The site on flagellar protein FlbD, from Bacilli, mixes several kinds of chemistry. Its strands and loops present arginines, a lysine and an aspartate alongside methionine, isoleucine and exposed backbone. A binder has to cover the greasy parts while compensating the polar groups for the water they lose.

The target sequence, possibly a single domain of the protein, is: MIHLTRMNGISFHLNAIMIEVIEATPDTVITLVSGRKYIVREHADEVIDQITRYYRSIGLVGNIASQVGGGHLE

The starting binder is a nanobody of 122 residues: QVQLQESGGGLVQAGGSLRLSCAASGTTYYIYDMGWYRQAPGKERELVASISSGGSTEYADSVKGRFTISRDNAKNTVYLQMNSLKPEDTAVYYCAVYVDLDPSGGGEERYWGQGTQVTVSS

Co-folded model of the target and the binder:
Amino acid sequence: MIHLTRMNGISFHLNAIMIEVIEATPDTVITLVSGRKYIVREHADEVIDQITRYYRSIGLVGNIASQVGGGHLE
Amino acid sequence: QVQLQESGGGLVQAGGSLRLSCAASGTTYYIYDMGWYRQAPGKERELVASISSGGSTEYADSVKGRFTISRDNAKNTVYLQMNSLKPEDTAVYYCAVYVDLDPSGGGEERYWGQGTQVTVSS
């Protein structure tokens, strides 16, 4: 889960795996694979960083790097 | 479909005032935030002011003390009072509304107005 903030300041958690597209127009618009959208205060770079950290924490990103020794990380 | 009707733009001399308005219609969705953006030629669209349904406001630093945002929730209308206008305020001004599409589980949308030209001459 990643942590995001609506334009009115109310925070929520989102399943990062459900995200299809992230756009800055100029607000950050997140489109889910379901077609649902969320509009958030976080800059697109911060959202991408949260997604990347989440994927690394669950082991999804290591295959891209090929040099990552995934078996010894804690 | 949400329809946005903007009005109040035009040509004004520096130091003058304009009042923009934007009425949202065609939806029963909850409009949780409304605002004004502007885009000058060759620049990115930027936030000018926003107001939540609870009345919380936000302003760009460049307009604080000169511009005032307000809304009429009964009419789904947002207003921007623009005082002490400067040539650098010249831009197309866009109304934005943010709606909840599904009260039970999330999903949101943002709608833009057509834009209204504001031109401030020296």

No experimental measurements are involved, so all structures and binding effects here are computed predictions. Residues are numbered sequentially along each chain, without an antibody numbering scheme.

At the start, the binder's CDR3 runs along target residues R36 to I39 and also reaches R6, M7, T25 and D27. CDR1 meets target N8, and framework residues Y37 and W112 rest against target P26. Each variant is compared with the parent sequence, the best design up to that point.

With S to D at position 53, in CDR2, the binder is predicted to bind better. The serine has no steady contact, whereas the aspartate grazes target N8 and neighbouring S52 now packs against that residue. The mutation may help settle the loop beside N8. It is carried forward.

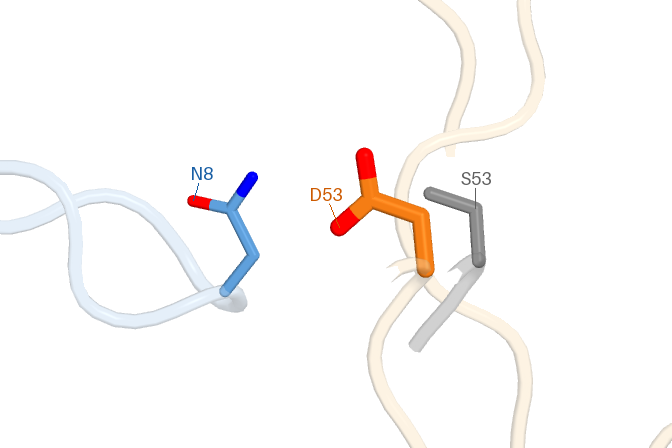
S to D at position 53 beside target N8, with the old side chain gray, the new one orange and target residues blue. These views use one predicted model apiece and draw its polar contacts as dashes; only those that persist from model to model count as bonds in the text.

Changing E to Q at position 108, in CDR3, leaves predicted binding about the same. Glutamine gives up the salt bridge to target R6 but keeps the backbone pairing with K37, the packing on Y38 and the hydrogen bond to the I39 backbone. The charge therefore seems dispensable while those contacts hold. The parent sequence retains E108.

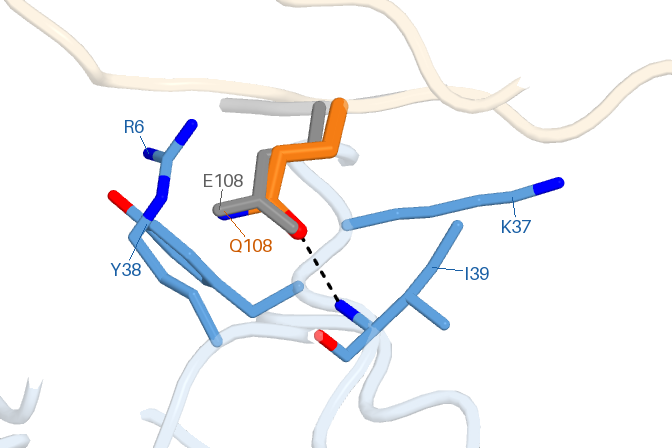
E to Q at position 108, with target R6, K37, Y38 and I39.

Predicted binding is essentially unchanged by G to N at position 107, in CDR3. Where glycine only brushes the target strand, asparagine packs on R36 and hydrogen-bonds to the K37 backbone. Binder D102 and G106 also engage target R36, and E108 packs on I39. These additions bring no clear benefit, and the variant is set aside.

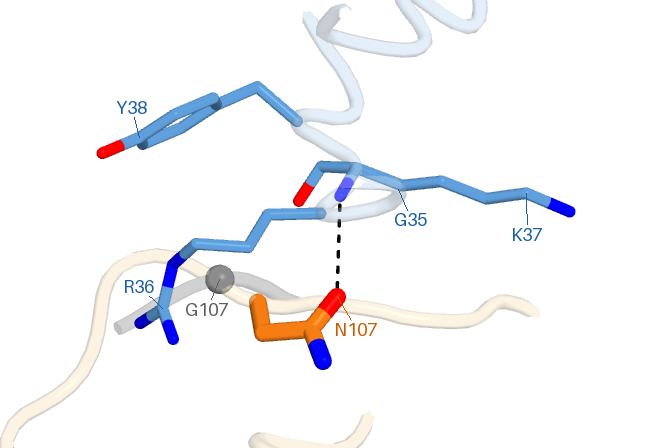
G to N at position 107, with target G35, R36, K37 and Y38.

A variant with D to S at position 33 and E to P at position 108 is predicted to bind far worse. It has no reliable modelled pose. In the parent sequence, D33 of CDR1 lies against target M7 and E108 pairs with the K37 backbone. Proline lacks an amide hydrogen and could disrupt that pairing, although the serine may contribute too.

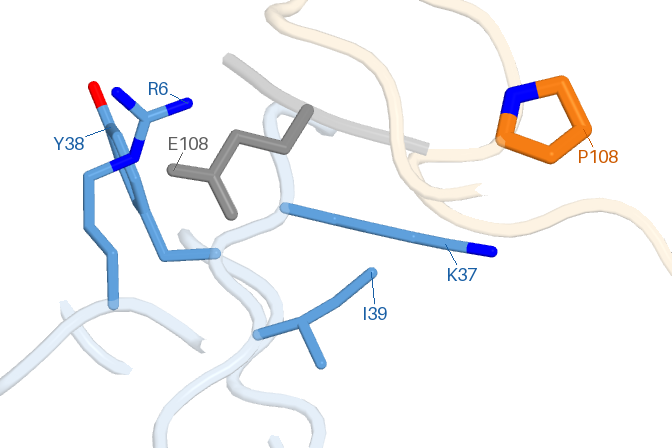
E to P at position 108, with the variant laid onto the earlier design's pose beside target R6, K37, Y38 and I39.

Combining Y to F at position 98 with G to N at position 107 makes predicted binding much stronger. Phenylalanine, in CDR3, keeps the packing on target M7 and I39 but drops the tyrosine's contacts with D27, including a hydrogen bond. N107 again engages R36 and K37, and binder D102 and G106 again reach R36, while E109 loses its salt bridge to target K37.

Because N107 alone makes little difference, the gain probably comes from F98 or from the two acting together. A plain ring may suit this hydrophobic patch better than one whose hydroxyl must be accommodated. Both mutations enter the parent sequence.

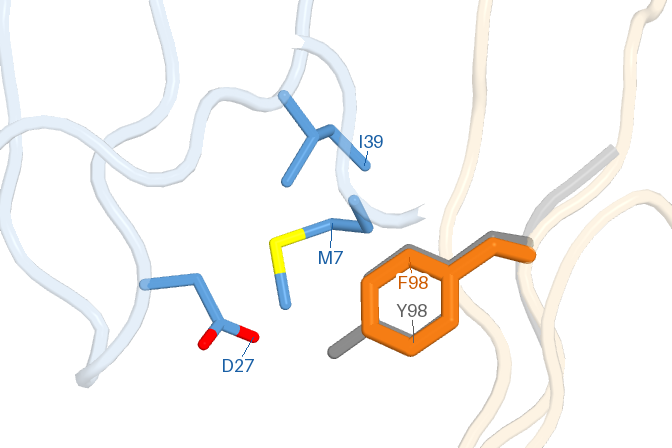
Y to F at position 98, with target M7, D27 and I39.

Predicted binding is weaker with D to N at position 100 and G to Y at position 105, both in CDR3. Asparagine reduces a salt bridge with target R6 to a glancing contact, and binder Y32 loses the packing on R6 that it has in the parent sequence. The backbone hydrogen bond from position 105 moves from target R36 to Y38. Either lost charge or a reshaped loop could be responsible, and neither mutation is kept.

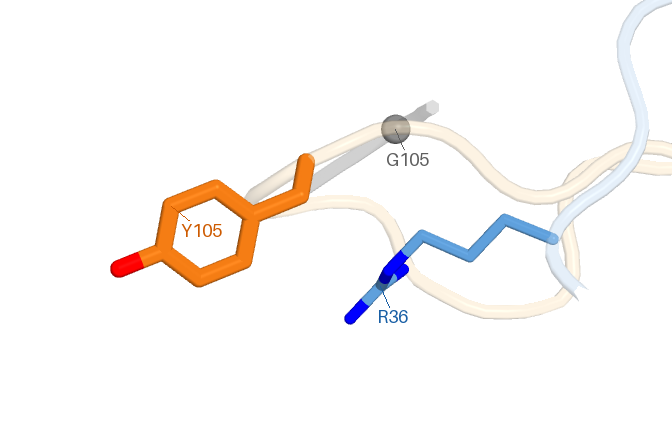
G to Y at position 105 near target R36, with the old binder laid onto the new pose.

Together, E to N at position 109 and R to D at position 110 greatly reduce predicted binding. No dependable pose emerges. E109 only skims target K37 and I39, but R110, also in CDR3, packs on T25, hydrogen-bonds to its side chain and backbone, and forms a salt bridge with D27. Placing an acid next to D27 is the likelier cause, though this pair cannot establish it.

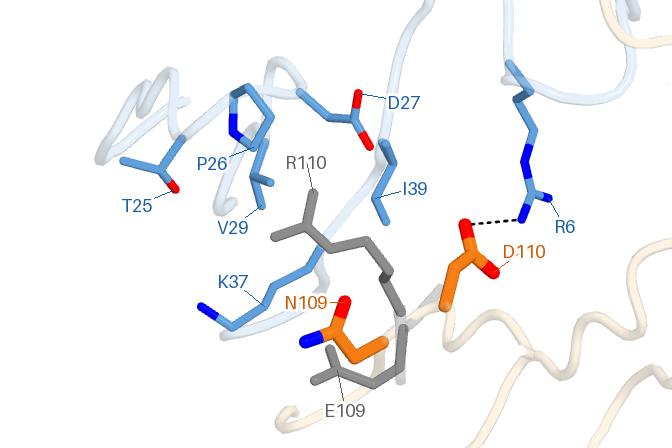
R to D at position 110 and E to N at position 109, with target residues including T25, D27, K37 and I39.

The variant carrying E to Y at position 58 and N to S at position 107 is predicted to bind worse. In CDR2, tyrosine still packs on target R41 but cannot keep the glutamate's salt bridge. Serine loses the asparagine's hold on target R36 and the K37 backbone, and binder G106 loses a hydrogen bond to Y38. The cost could arise at either position, and the parent sequence stands.

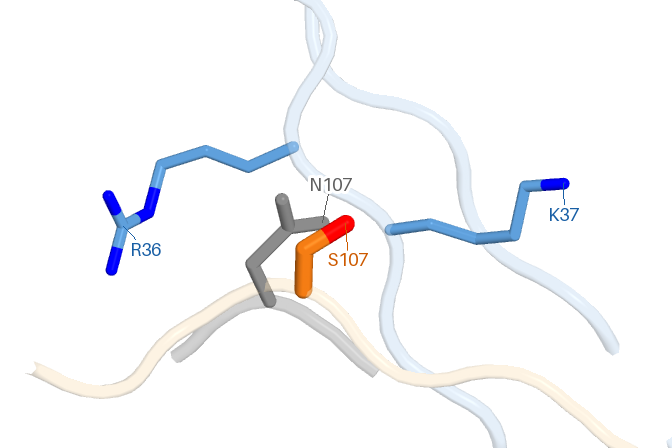
N to S at position 107, with target R36 and K37.

For R to G at position 110, predicted binding is far weaker. The model finds no convincing pose once the side chain that links target T25 and D27 is gone. This single mutation suggests that the arginine is an anchor, although glycine may also loosen the loop.

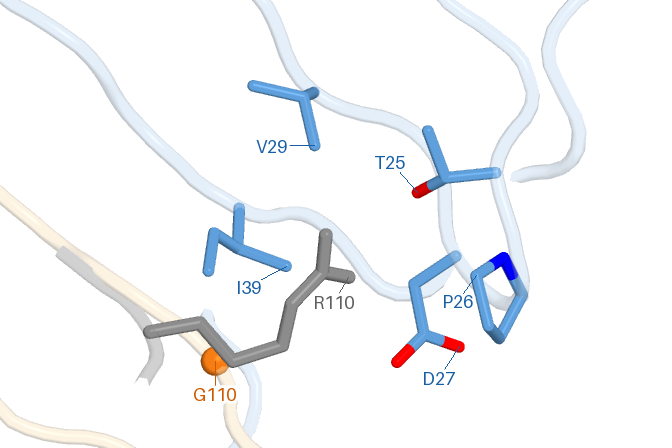
R to G at position 110, with target T25, P26, D27, V29 and I39.

Y to Q at position 32, in CDR1, sharply reduces predicted binding. Glutamine still packs on target N8 but no longer on R6. Binder E108 shifts its packing from target Y38 to I39, and E109 regains its salt bridge to K37 without rescuing the variant. A broad aromatic face probably supports the arginine in a way that a flexible amide cannot.

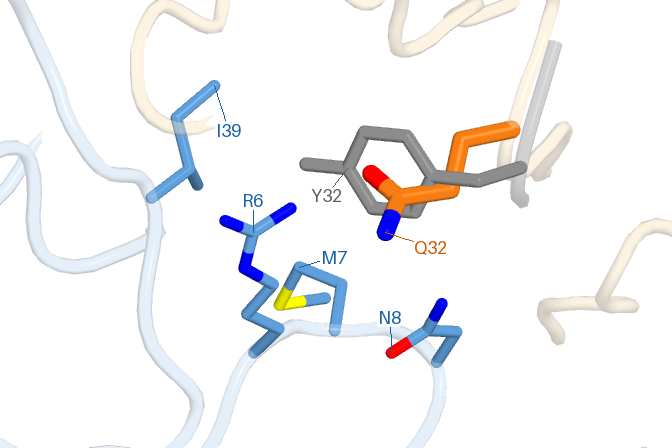
Y to Q at position 32, with target R6, M7, N8 and I39.

With D to V at position 53, the binder is predicted to bind much worse. Only a light touch on target N8 disappears, while binder D102 and E108 gain packing, so the contacts do not explain the size of the drop. A branched, hydrophobic residue may fit this loop less well than serine or aspartate.

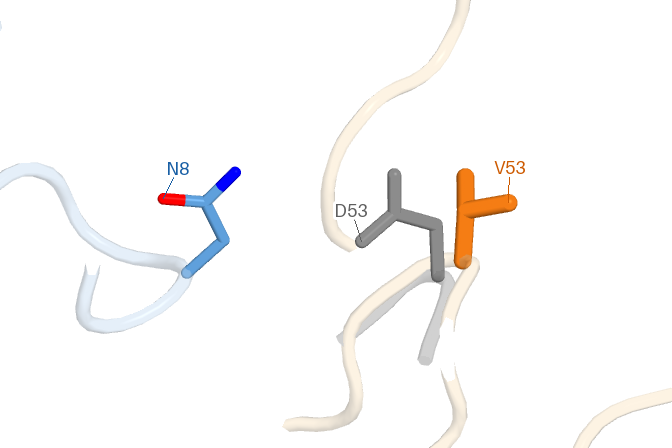
D to V at position 53, with target N8.

Predicted binding falls steeply for F to L at position 98. The variant yields no trustworthy pose. Leucine is hydrophobic but smaller and not flat, which suggests that target M7 and I39 call for the ring's shape as well as its nonpolar surface.

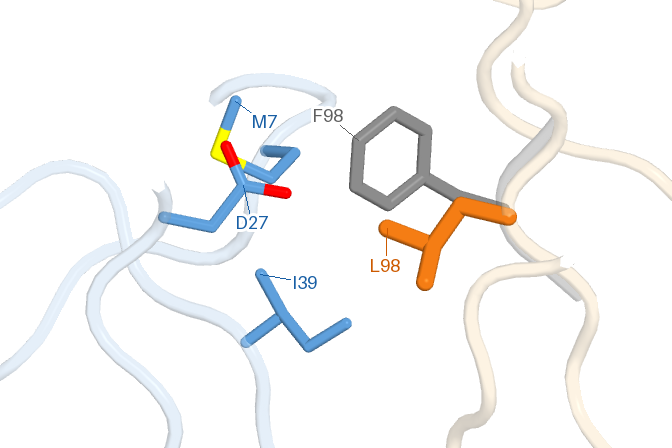
F to L at position 98, with target M7, D27 and I39.

F to H at position 98 is predicted to bind far worse. Histidine hydrogen-bonds to target D27 and keeps I39, but loses M7, and binder Y32 comes away from R6. As with tyrosine, a hydrogen bond to D27 accompanies a poorer prediction than phenylalanine gives. A nonpolar ring spanning both hydrophobic residues appears more valuable.

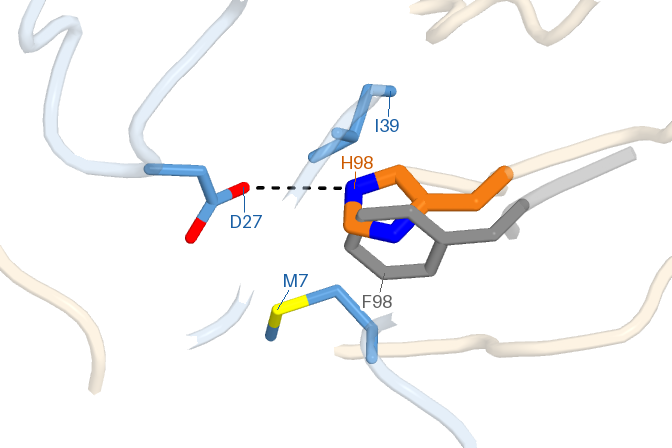
F to H at position 98, with target M7, D27 and I39.

When D to K at position 33 accompanies F to E at position 98, predicted binding is much weaker. The complex cannot be modelled with confidence. Glutamate would put a charge on the hydrophobic patch, close to target D27, and lysine would need more room than D33 beside M7 and N8. The other results at position 98 suggest that glutamate could suffice, leaving the lysine's effect unknown.

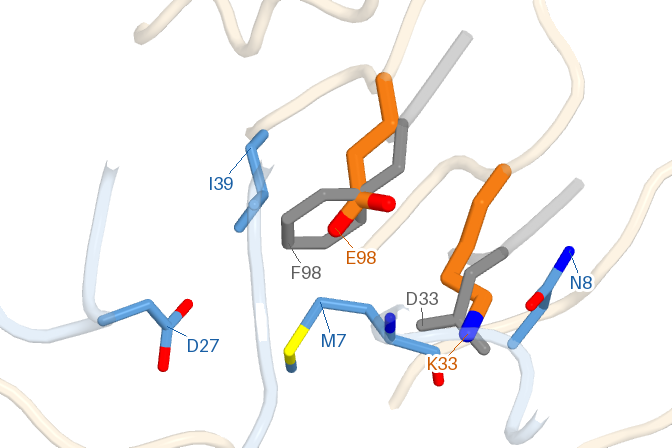
F to E at position 98 and D to K at position 33, with target M7, N8, D27 and I39.

Pairing Y to Q at position 32 with R to Y at position 110 greatly weakens predicted binding. There is no reliable pose to inspect. Tyrosine cannot form the arginine's salt bridge to target D27, but Q32 is already very costly alone, so little can be concluded about Y110.

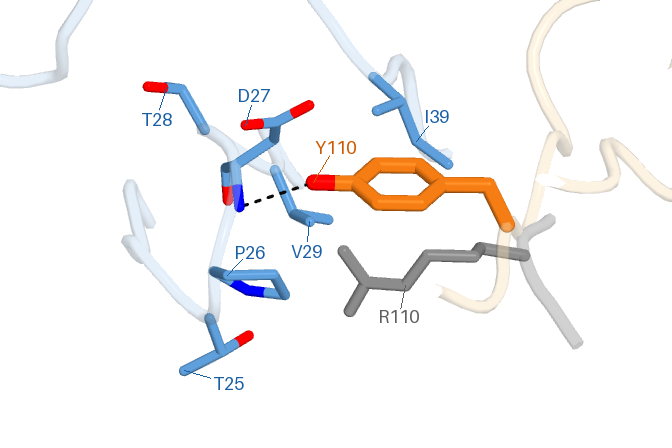
R to Y at position 110, with target residues including T25, P26 and D27.

A variant with G to Y at position 105 and R to K at position 110 is predicted to bind far worse. Lysine keeps the hydrogen bonds to target T25 and the salt bridge to D27, but loses the packing on T25. Y105 packs on target R36 while its backbone bonds to R6 and Y38 instead, and binder Y32 again leaves R6. Both variants containing Y105 lose that contact, so the tyrosine may share responsibility with the lysine.

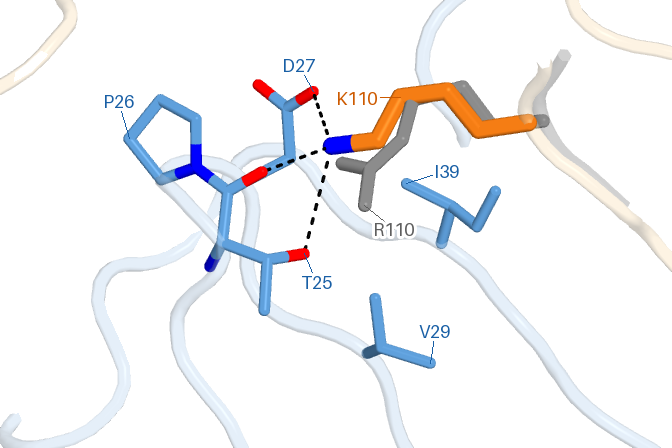
R to K at position 110, with target T25, P26, D27, V29 and I39.

Predicted binding is reduced by G to S at position 106 with E to D at position 109. Serine keeps hydrogen bonds to target R36 and Y38 and adds packing on Y38, but binder G105 loses its backbone bond to R36. D109 loses a faint contact with target K37. This stretch of CDR3 may depend on glycine's flexibility, though the two effects are not separated. The parent sequence stays as it is.

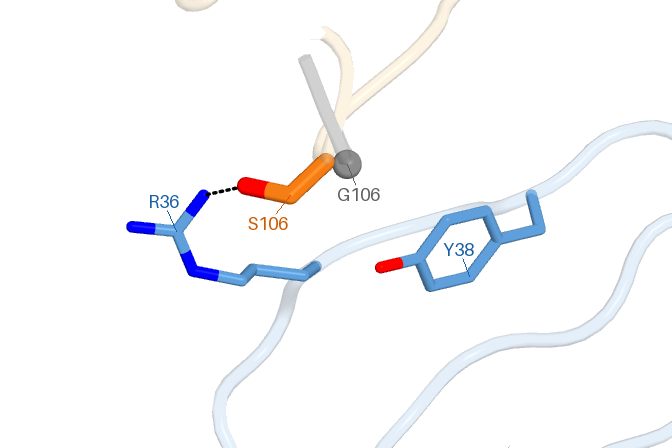
G to S at position 106, with target R36 and Y38.

With D to A at position 33 and E to D at position 58, predicted binding is improved. Alanine keeps the packing on target M7 and N8 without bringing a charge against the methionine, and binder E108 gains packing on I39. The shorter D58 gives up the salt bridge to target R41 and only grazes it. Removing the charge at position 33 is a plausible explanation, but neither mutation is tested alone. Both are carried forward.

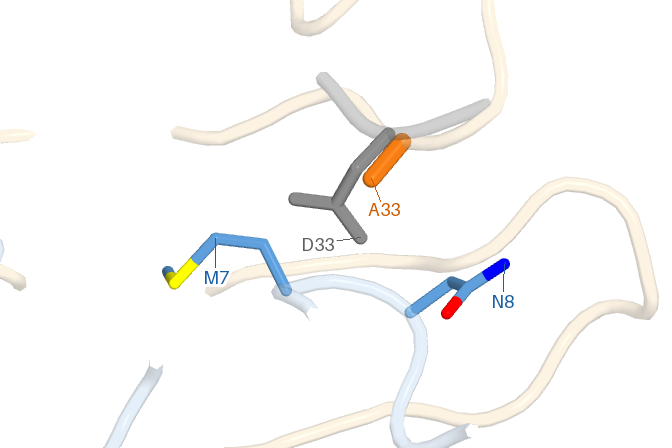
D to A at position 33, with target M7 and N8.

This variant is the best overall, combining A33, D53, D58, F98 and N107. It is predicted to bind far better than the starting nanobody, with moderate confidence in the modelled interface.

Its sequence is: QVQLQESGGGLVQAGGSLRLSCAASGTTYYIYAMGWYRQAPGKERELVASISDGGSTDYADSVKGRFTISRDNAKNTVYLQMNSLKPEDTAVYYCAVFVDLDPSGGNEERYWGQGTQVTVSS

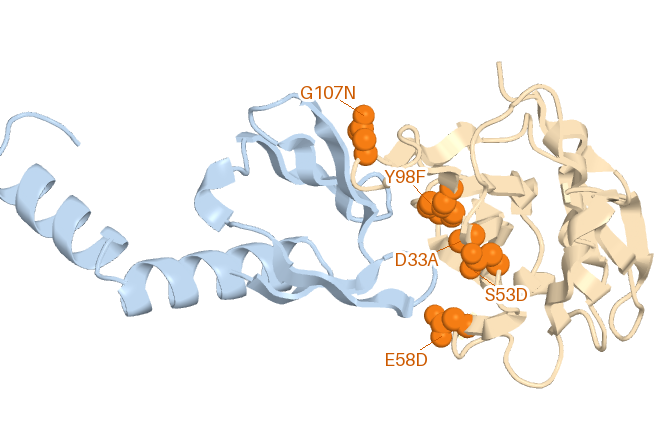
The whole final complex, with the target pale blue, the binder pale orange and side chains that differ from the start shown as orange spheres.

The predictions favor a binder with phenylalanine at position 98 across target M7 and I39, tyrosine at 32 against R6 and N8, and arginine at 110 linking T25 and D27. They also favor aspartate at 53 near N8 and, less certainly, a small uncharged residue at 33 beside M7. Along the target strand from R36 to I39, the best model uses glycines at 105 and 106, asparagine at 107 and backbone pairing at 108, where glutamate and glutamine serve about equally. Binder D100 and D102 meet target R6 and R36, while framework Y37, R45 and W112 cover P26, though their individual contributions are not isolated.

The predictions argue against a smaller or more polar residue at 98, glutamine at 32, valine at 53 and removing the side chain at 110. Paired mutations add caution about proline at 108 and larger residues at 105 and 106. Extra polar contacts are a poor guide on this target, since both later gains in predicted binding come with the loss of a salt bridge.